Researcher: The target is a YlxR domain-containing protein.

Target sequence: MSPKKIPQRMCLGCKQMKPKKELIRVVRAPDGSIFIDLTGKKSGRGAYFCRDPKCFDKALKEDRLSKALDCSIDKDTIERLKEEVIESEAL

Starting binder: SEEEQERKVIEIIRMQEEIIREIANGNRNVRSYKRRLIEIWDRLVEVSDILEPIQQLLNRTFRIIVRRVRRVAAENAAGGGGEEEEQ

This is the structural model for those sequences.
Amino acid sequence: MSPKKIPQRMCLGCKQMKPKKELIRVVRAPDGSIFIDLTGKKSGRGAYFCRDPKCFDKALKEDRLSKALDCSIDKDTIERLKEEVIESEAL
Amino acid sequence: SEEEQERKVIEIIRMQEEIIREIANGNRNVRSYKRRLIEIWDRLVEVSDILEPIQQLLNRTFRIIVRRVRRVAAENAAGGGGEEEEQ
């Protein structure tokens, strides 16, 4: 008997496991670009965070996101990602 | 201080209510709404975790407003009007 499993991922902000549907994925593509991945299918290193401004802010701060994506993240990139979240169906 | 935190919450509520009212009154200036939503976001981050139940309410309201602004943006792109909704 195989139990039904709901995919879960750890939120980079609060460090809690959450259903994947409740999370936003940010990805660093092979070309180095960083963006919000609404499909879950974009190529690259990904990280997840809650749809909550505090978790989003914690996940987007340079220390945590930089370590997760293995690159430096400047303030302009963080602001652009916030705009992407507001404009997309991620929230 | 508790008084400072209350002022932060009241200002967030005021900003959220203002956008809600403007949308209800037919204002379709999405660019202004998006800028104000970013400002609300920054203020939400500054509210202390001591006020967690109020934070949750403010966050839920924020997400509702984002969805409404996104709907206005979609309507603007479609020429300012939708047809009757299909079943």

Modeller: All structures and binding effects here are computed predictions, not measurements.

Researcher: The binder's D42, in helix 2, forms a salt bridge with the target's K82. Does D42E weaken or strengthen the grip?

Modeller: It weakens the predicted grip, so the starting design remains the parent, the best design so far. The longer glutamate still pairs with K82, and the contacts don't explain the loss.

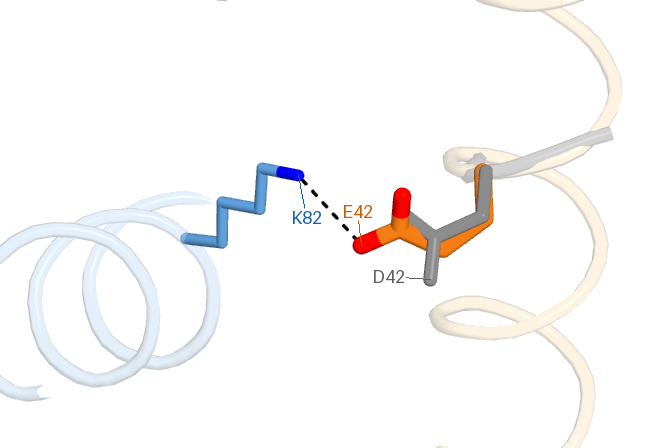
D42E beside target K82, with the old side chain gray, the new one orange and the target's residues blue. These views use one predicted model apiece and draw its polar contacts as dashes; the text follows the consensus of the predictions, so the two can differ.

Researcher: D49, in a binder loop, makes a salt bridge with target K54. What's D49Y likely to do to binding?

Modeller: Likely diminish it. The tyrosine finds no lasting partner, and binder Q55 also loses contact with K54. Removing a negative charge beside this lysine probably costs an attraction that the ring doesn't replace.

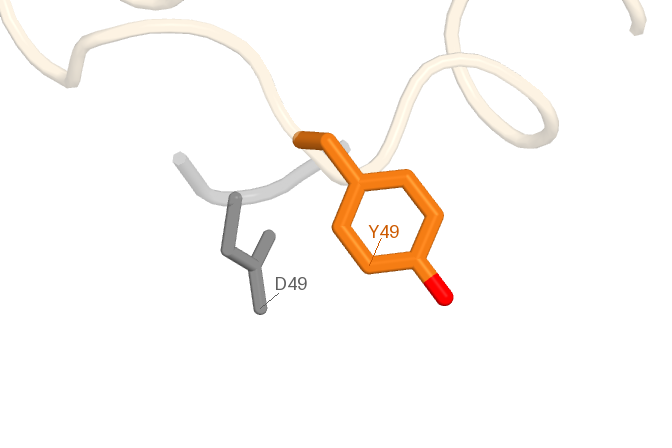
D49Y, with the old binder laid onto the new pose and no target residue near enough to draw.

Researcher: Binder Q55, in helix 3, rests against target K54. Does Q55Y make this a weaker binder?

Modeller: No, a stronger one by prediction, and this mutant becomes the parent. Y55 lies against target D52 and K54, hydrogen bonding to D52 and to the backbone of K54. A broad ring with a polar tip plausibly suits this patch by offering packing and hydrogen bonds together. Nearby, binder S48 and E52 engage K54 and binder Q56 bonds to D52, while binder V47 loses its backbone bond to K54.

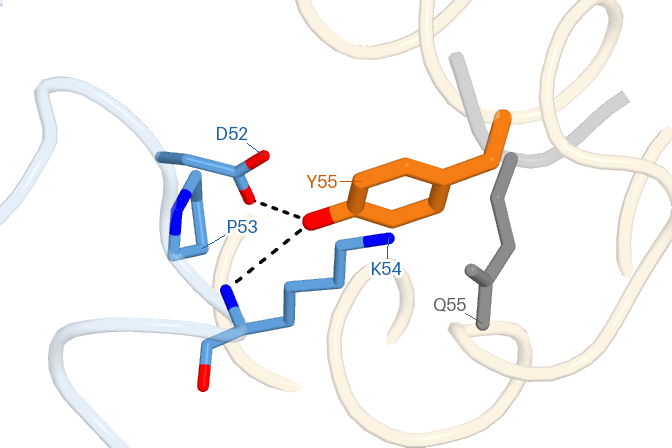
Q55Y with target D52, P53 and K54.

Researcher: Y55S keeps a hydroxyl but removes the ring that covers target D52 and K54. Is the grip tighter or looser?

Modeller: Looser, in the model. Serine only grazes K54, binder S48 and E52 let go of that lysine, and binder L44 leaves target P53. The hydroxyl apparently needs the ring's reach and bulk.

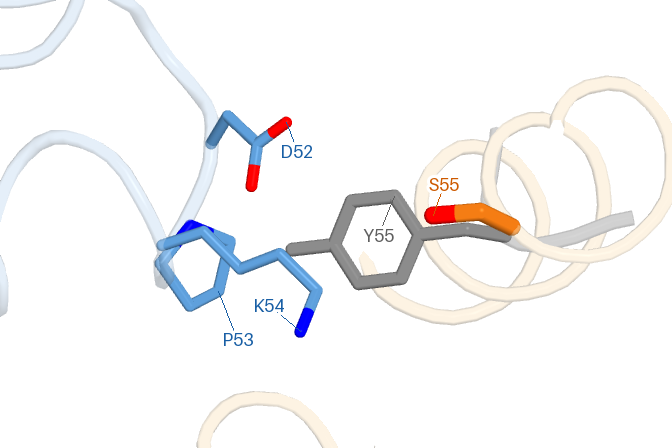
Y55S with target D52, P53 and K54.

Researcher: Further along helix 3, binder R70 touches target S88 and E89, forming a salt bridge with the latter. What should R70M do to binding?

Modeller: Likely enhance it, so R70M joins Q55Y in the parent. Methionine gives up the salt bridge and settles against target E87 and E89. A flexible nonpolar chain may fit the carbon stems of these glutamates well enough to outweigh the lost ion pair.

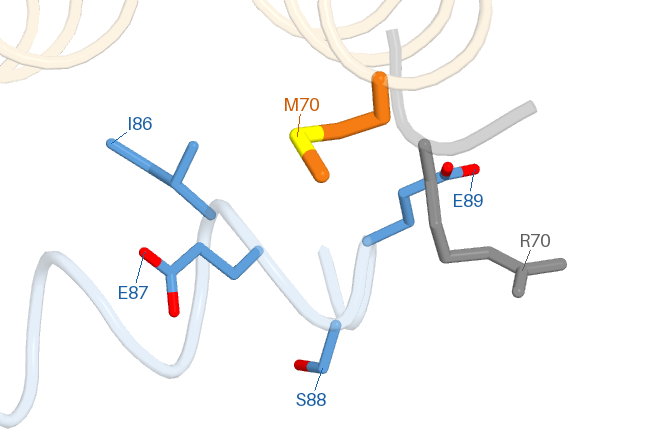
R70M with target I86, E87, S88 and E89.

Researcher: Binder K34, in helix 2, lies along target E87 and pairs with its charge. Does K34Y weaken binding?

Modeller: Yes, it is predicted to. Tyrosine still touches E87 but cannot form the salt bridge, and its ring seems to offer too little in return.

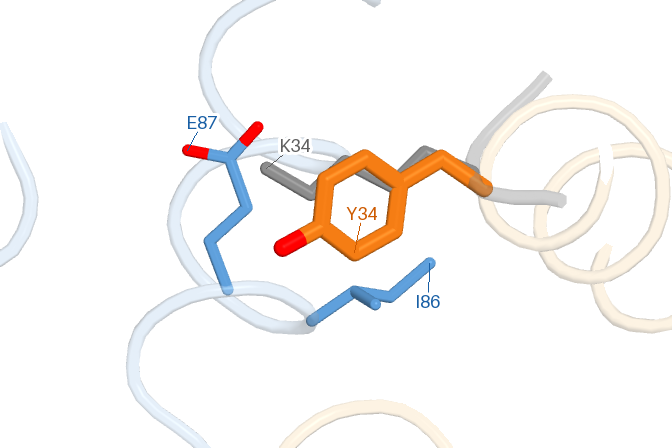
K34Y with target I86 and E87.

Researcher: Take K34Y/L37V/W41E/N59R. Binder K34 pairs with target E87, L37 touches target I86, and N59 brushes target D52 and P53. W41 nestles among the target's P53, F56, K82, V85 and I86. Does the grip strengthen or weaken?

Modeller: The computed grip weakens greatly, and no reliable bound arrangement emerges. Putting a charged glutamate into tryptophan's largely hydrophobic site is a likely cause, but with four simultaneous edits the blame can't be assigned.

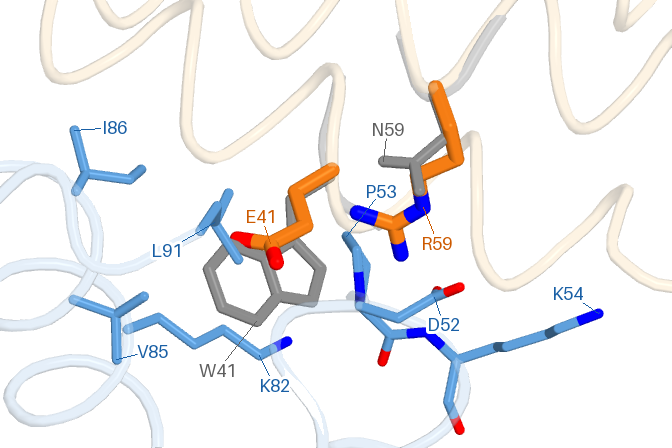
W41E and N59R laid onto the parent's pose, with target D52, P53, K54, K82, V85, I86 and L91.

Researcher: D42G removes the binder side chain that pairs with target K82. What's that likely to do to binding?

Modeller: Likely almost nothing, and the parent keeps D42. Glycine makes no stable contact. Binder W41 gains a hydrogen bond to the backbone of target P53, while binder I38 loses target I86. The salt bridge appears dispensable here, perhaps because water competes for both charges.

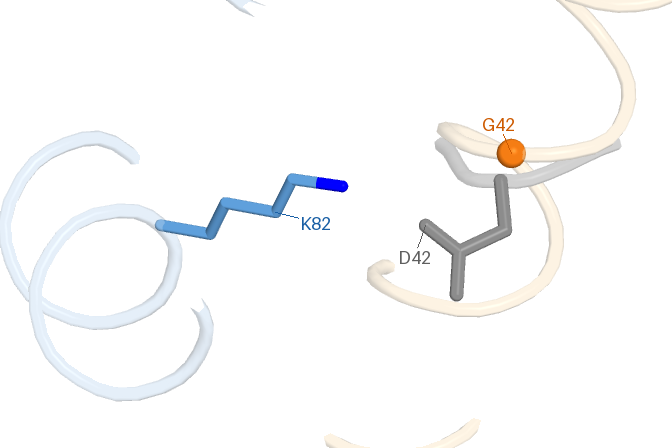
D42G with target K82.

Researcher: Binder Y55 both packs against and hydrogen bonds to target D52 and K54. Does Y55M give a weaker binder?

Modeller: Yes, weaker in the prediction. Methionine touches K54 but loses D52 and both hydrogen bonds. The binder's backbone at L44, V45 and V47 now bonds to K54, while its S48 and E52 disengage. Taken with serine, this suggests that neither bulk nor a hydroxyl alone matches tyrosine.

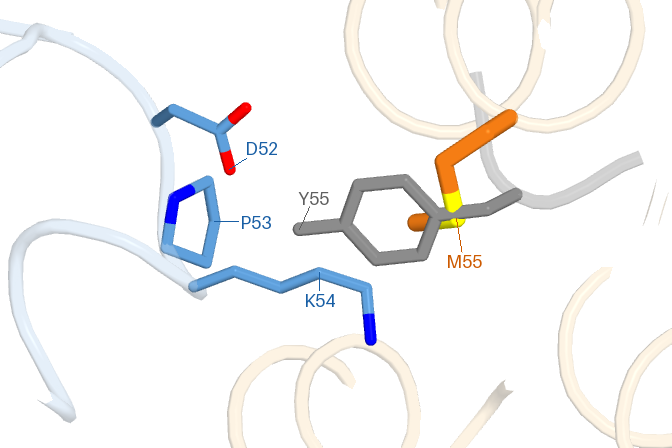
Y55M with target D52, P53 and K54.

Researcher: Consider K8M/Q56R/N59Y/M70K. Binder K8, in helix 1, has no regular target partner. Q56 skims target D52 and K54, N59 skims target D52 and P53, and M70 lies on target E87 and E89. Which way does the grip move?

Modeller: It is predicted to become far weaker. M8 stays unengaged, R56 pairs with D52 but sits near the positive K54, and Y59 covers D52 and P53. K70 touches E89 and bonds to the backbone of target S88. Binder F62 loses target P53, and binder R63 loses target L91. Lost packing may outweigh the gains, though this mutant singles out no edit.

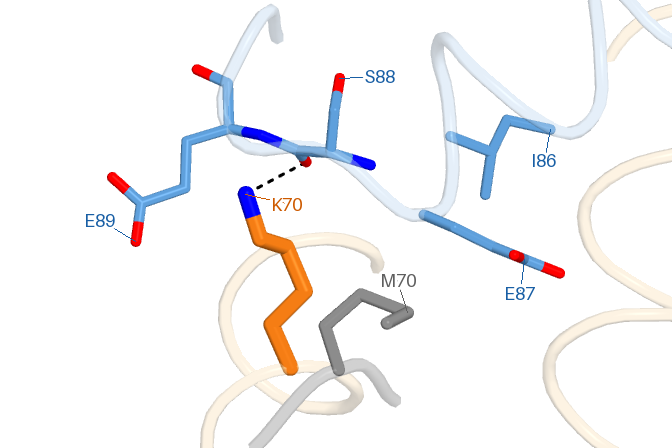
The combined mutant's M70K with target I86, E87, S88 and E89.

Researcher: In the current parent, with Y55 and M70, D42 still pairs with target K82. What's D42E likely to do here?

Modeller: Likely little or nothing, so it isn't kept. E42 holds the salt bridge but approaches the negative target E79, and target K54 swaps binder E52 for D49 as its partner. In neither background does the extra length appear useful.

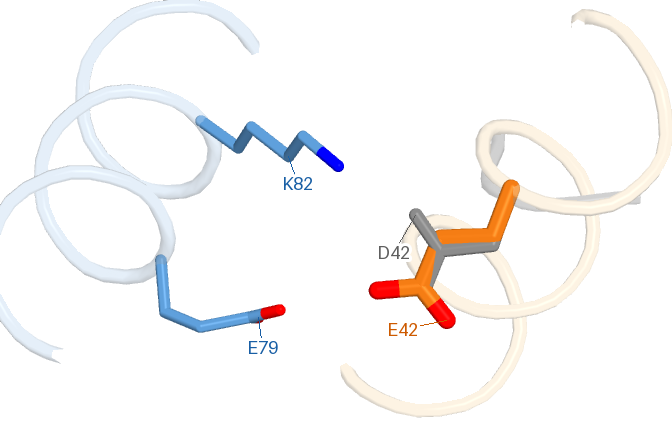
D42E with target E79 and K82.

Researcher: Binder K34 pairs with target E87, W41 fills its hydrophobic site, V45 touches target P53 and D57, and Q56 grazes target D52 and K54. Does K34A/W41Y/V45A/Q56E make binding weaker?

Modeller: Yes, computed binding is weaker. Y41 and A45 keep their predecessors' partners, but A34 and E56 have no lasting contacts. Binder L37, I38 and S48 also lose some packing. Smaller side chains may fill the interface less snugly, and the missing salt bridge could contribute, but the effects can't be separated.

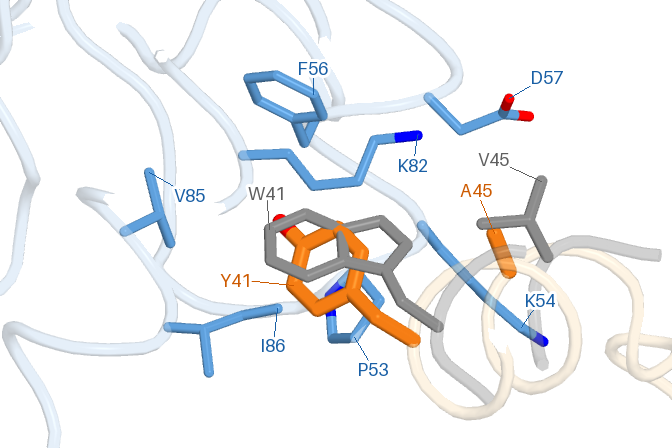
W41Y and V45A with target P53, K54, F56, D57, K82, V85 and I86.

Researcher: Binder M70 rests on target E87 and E89. Does M70K alone strengthen or weaken the hold?

Modeller: It weakens the modelled hold. Lysine touches target S88 and E89 and forms a salt bridge with E89, much as arginine does. Both positive residues miss E87 and fare worse than methionine, which suggests that packing matters more than charge pairing here.

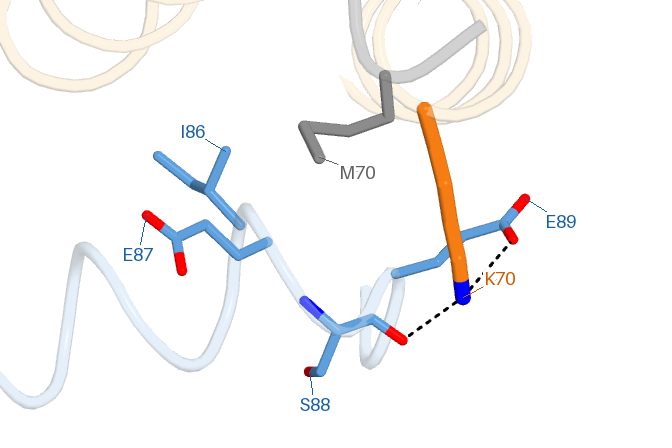
M70K with target I86, E87, S88 and E89.

Researcher: Binder F62, in helix 3, sits against target P53 and L91. What's the likely effect of F62T?

Modeller: A large drop in predicted binding. The small, polar threonine keeps neither contact. Binder R63 also slips off L91 and lies near the like-charged target R51, and binder I38 loses target E83. The phenyl ring probably serves as a hydrophobic anchor that steadies its neighbours too.

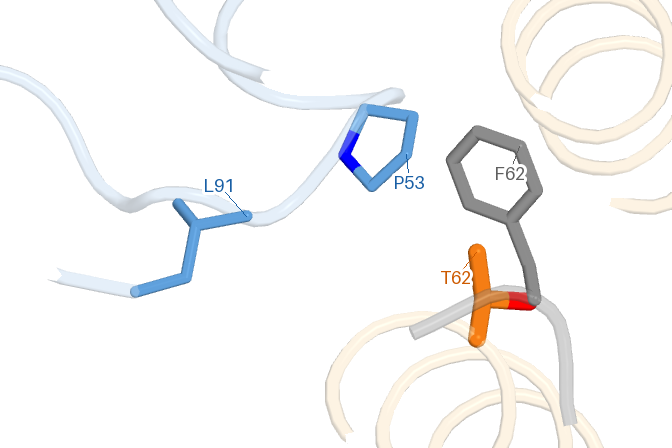
F62T with target P53 and L91.

Researcher: N27, in a binder loop, has no stable target contact. K34 pairs with target E87, while Q56 and N59 only brush the target's stretch from D52 to K54. Does N27R/K34I/Q56R/N59F make a weaker binder?

Modeller: No, it is predicted to be stronger, and all four edits enter the parent. F59 packs against target D52, P53 and L91. R56 forms a salt bridge with D52, despite the nearby positive K54. I34 touches E87 without an ion pair, and R27 stays unengaged. Added nonpolar packing may explain the gain, but no edit is isolated. Q56R and an aromatic residue at 59 also occur in the much poorer K8M/Q56R/N59Y/M70K mutant, so they guarantee nothing.

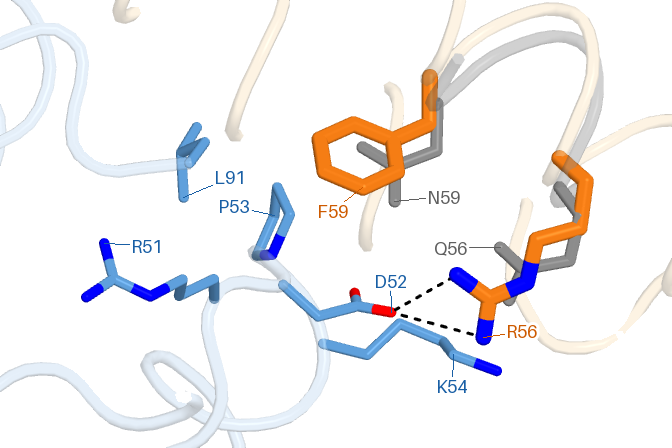
N59F and Q56R with target R51, D52, P53, K54 and L91.

Researcher: Binder W41 now adds a hydrogen bond with target D57 to its packing. D42 pairs with target K82, R56 pairs with target D52, and M70 lies on target E87 and E89. Does W41A/D42Y/R56H/M70Y tighten or loosen the grip?

Modeller: It loosens the predicted grip drastically, leaving no trustworthy pose from which to read contacts. Alanine would leave the tryptophan's site largely empty, which is a plausible cause, although the other three edits may share the blame.

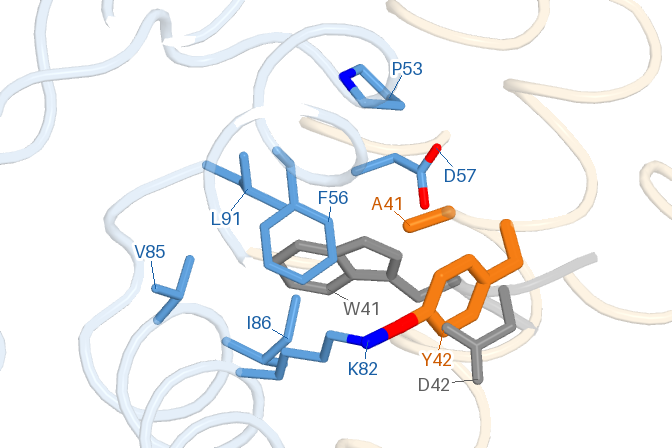
W41A and D42Y with target P53, F56, D57, K82, V85, I86 and L91.

Researcher: Which design comes out best overall?

Modeller: The one carrying N27R/K34I/Q55Y/Q56R/N59F/R70M. It is predicted to bind far better than the start, with a confidently modelled interface.

Its sequence: SEEEQERKVIEIIRMQEEIIREIANGRRNVRSYIRRLIEIWDRLVEVSDILEPIYRLLFRTFRIIVRRVMRVAAENAAGGGGEEEEQ

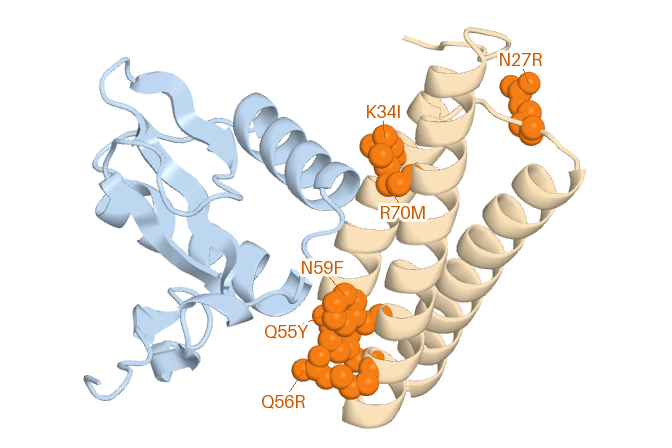
The final complex, with the target pale blue, the binder pale orange and the side chains that differ from the start as orange spheres.

Researcher: What does this target want from a binder?

Modeller: The predictions favor large hydrophobic side chains along helices 2 and 3. Binder W41 sits among target P53, F56, K82, V85 and I86, flanked by binder L37, I38 and V45, though its importance is inferred only from contacts and combined edits. Single edits support phenylalanine at 62 against target L91, tyrosine at 55 for packing and hydrogen bonding around target D52 and K54, and methionine at 70 against target E87 and E89. Binder I34, R56 and F59 are favored as a set, together with R27.

They argue against shrinking 55 or 62, placing a positive charge at 70, putting tyrosine at 34 or 49, and probably making 41 small or charged. Salt bridges need judging individually: binder D49 seems worth keeping near target K54, whereas position 42 tolerates glycine and gains nothing from glutamate.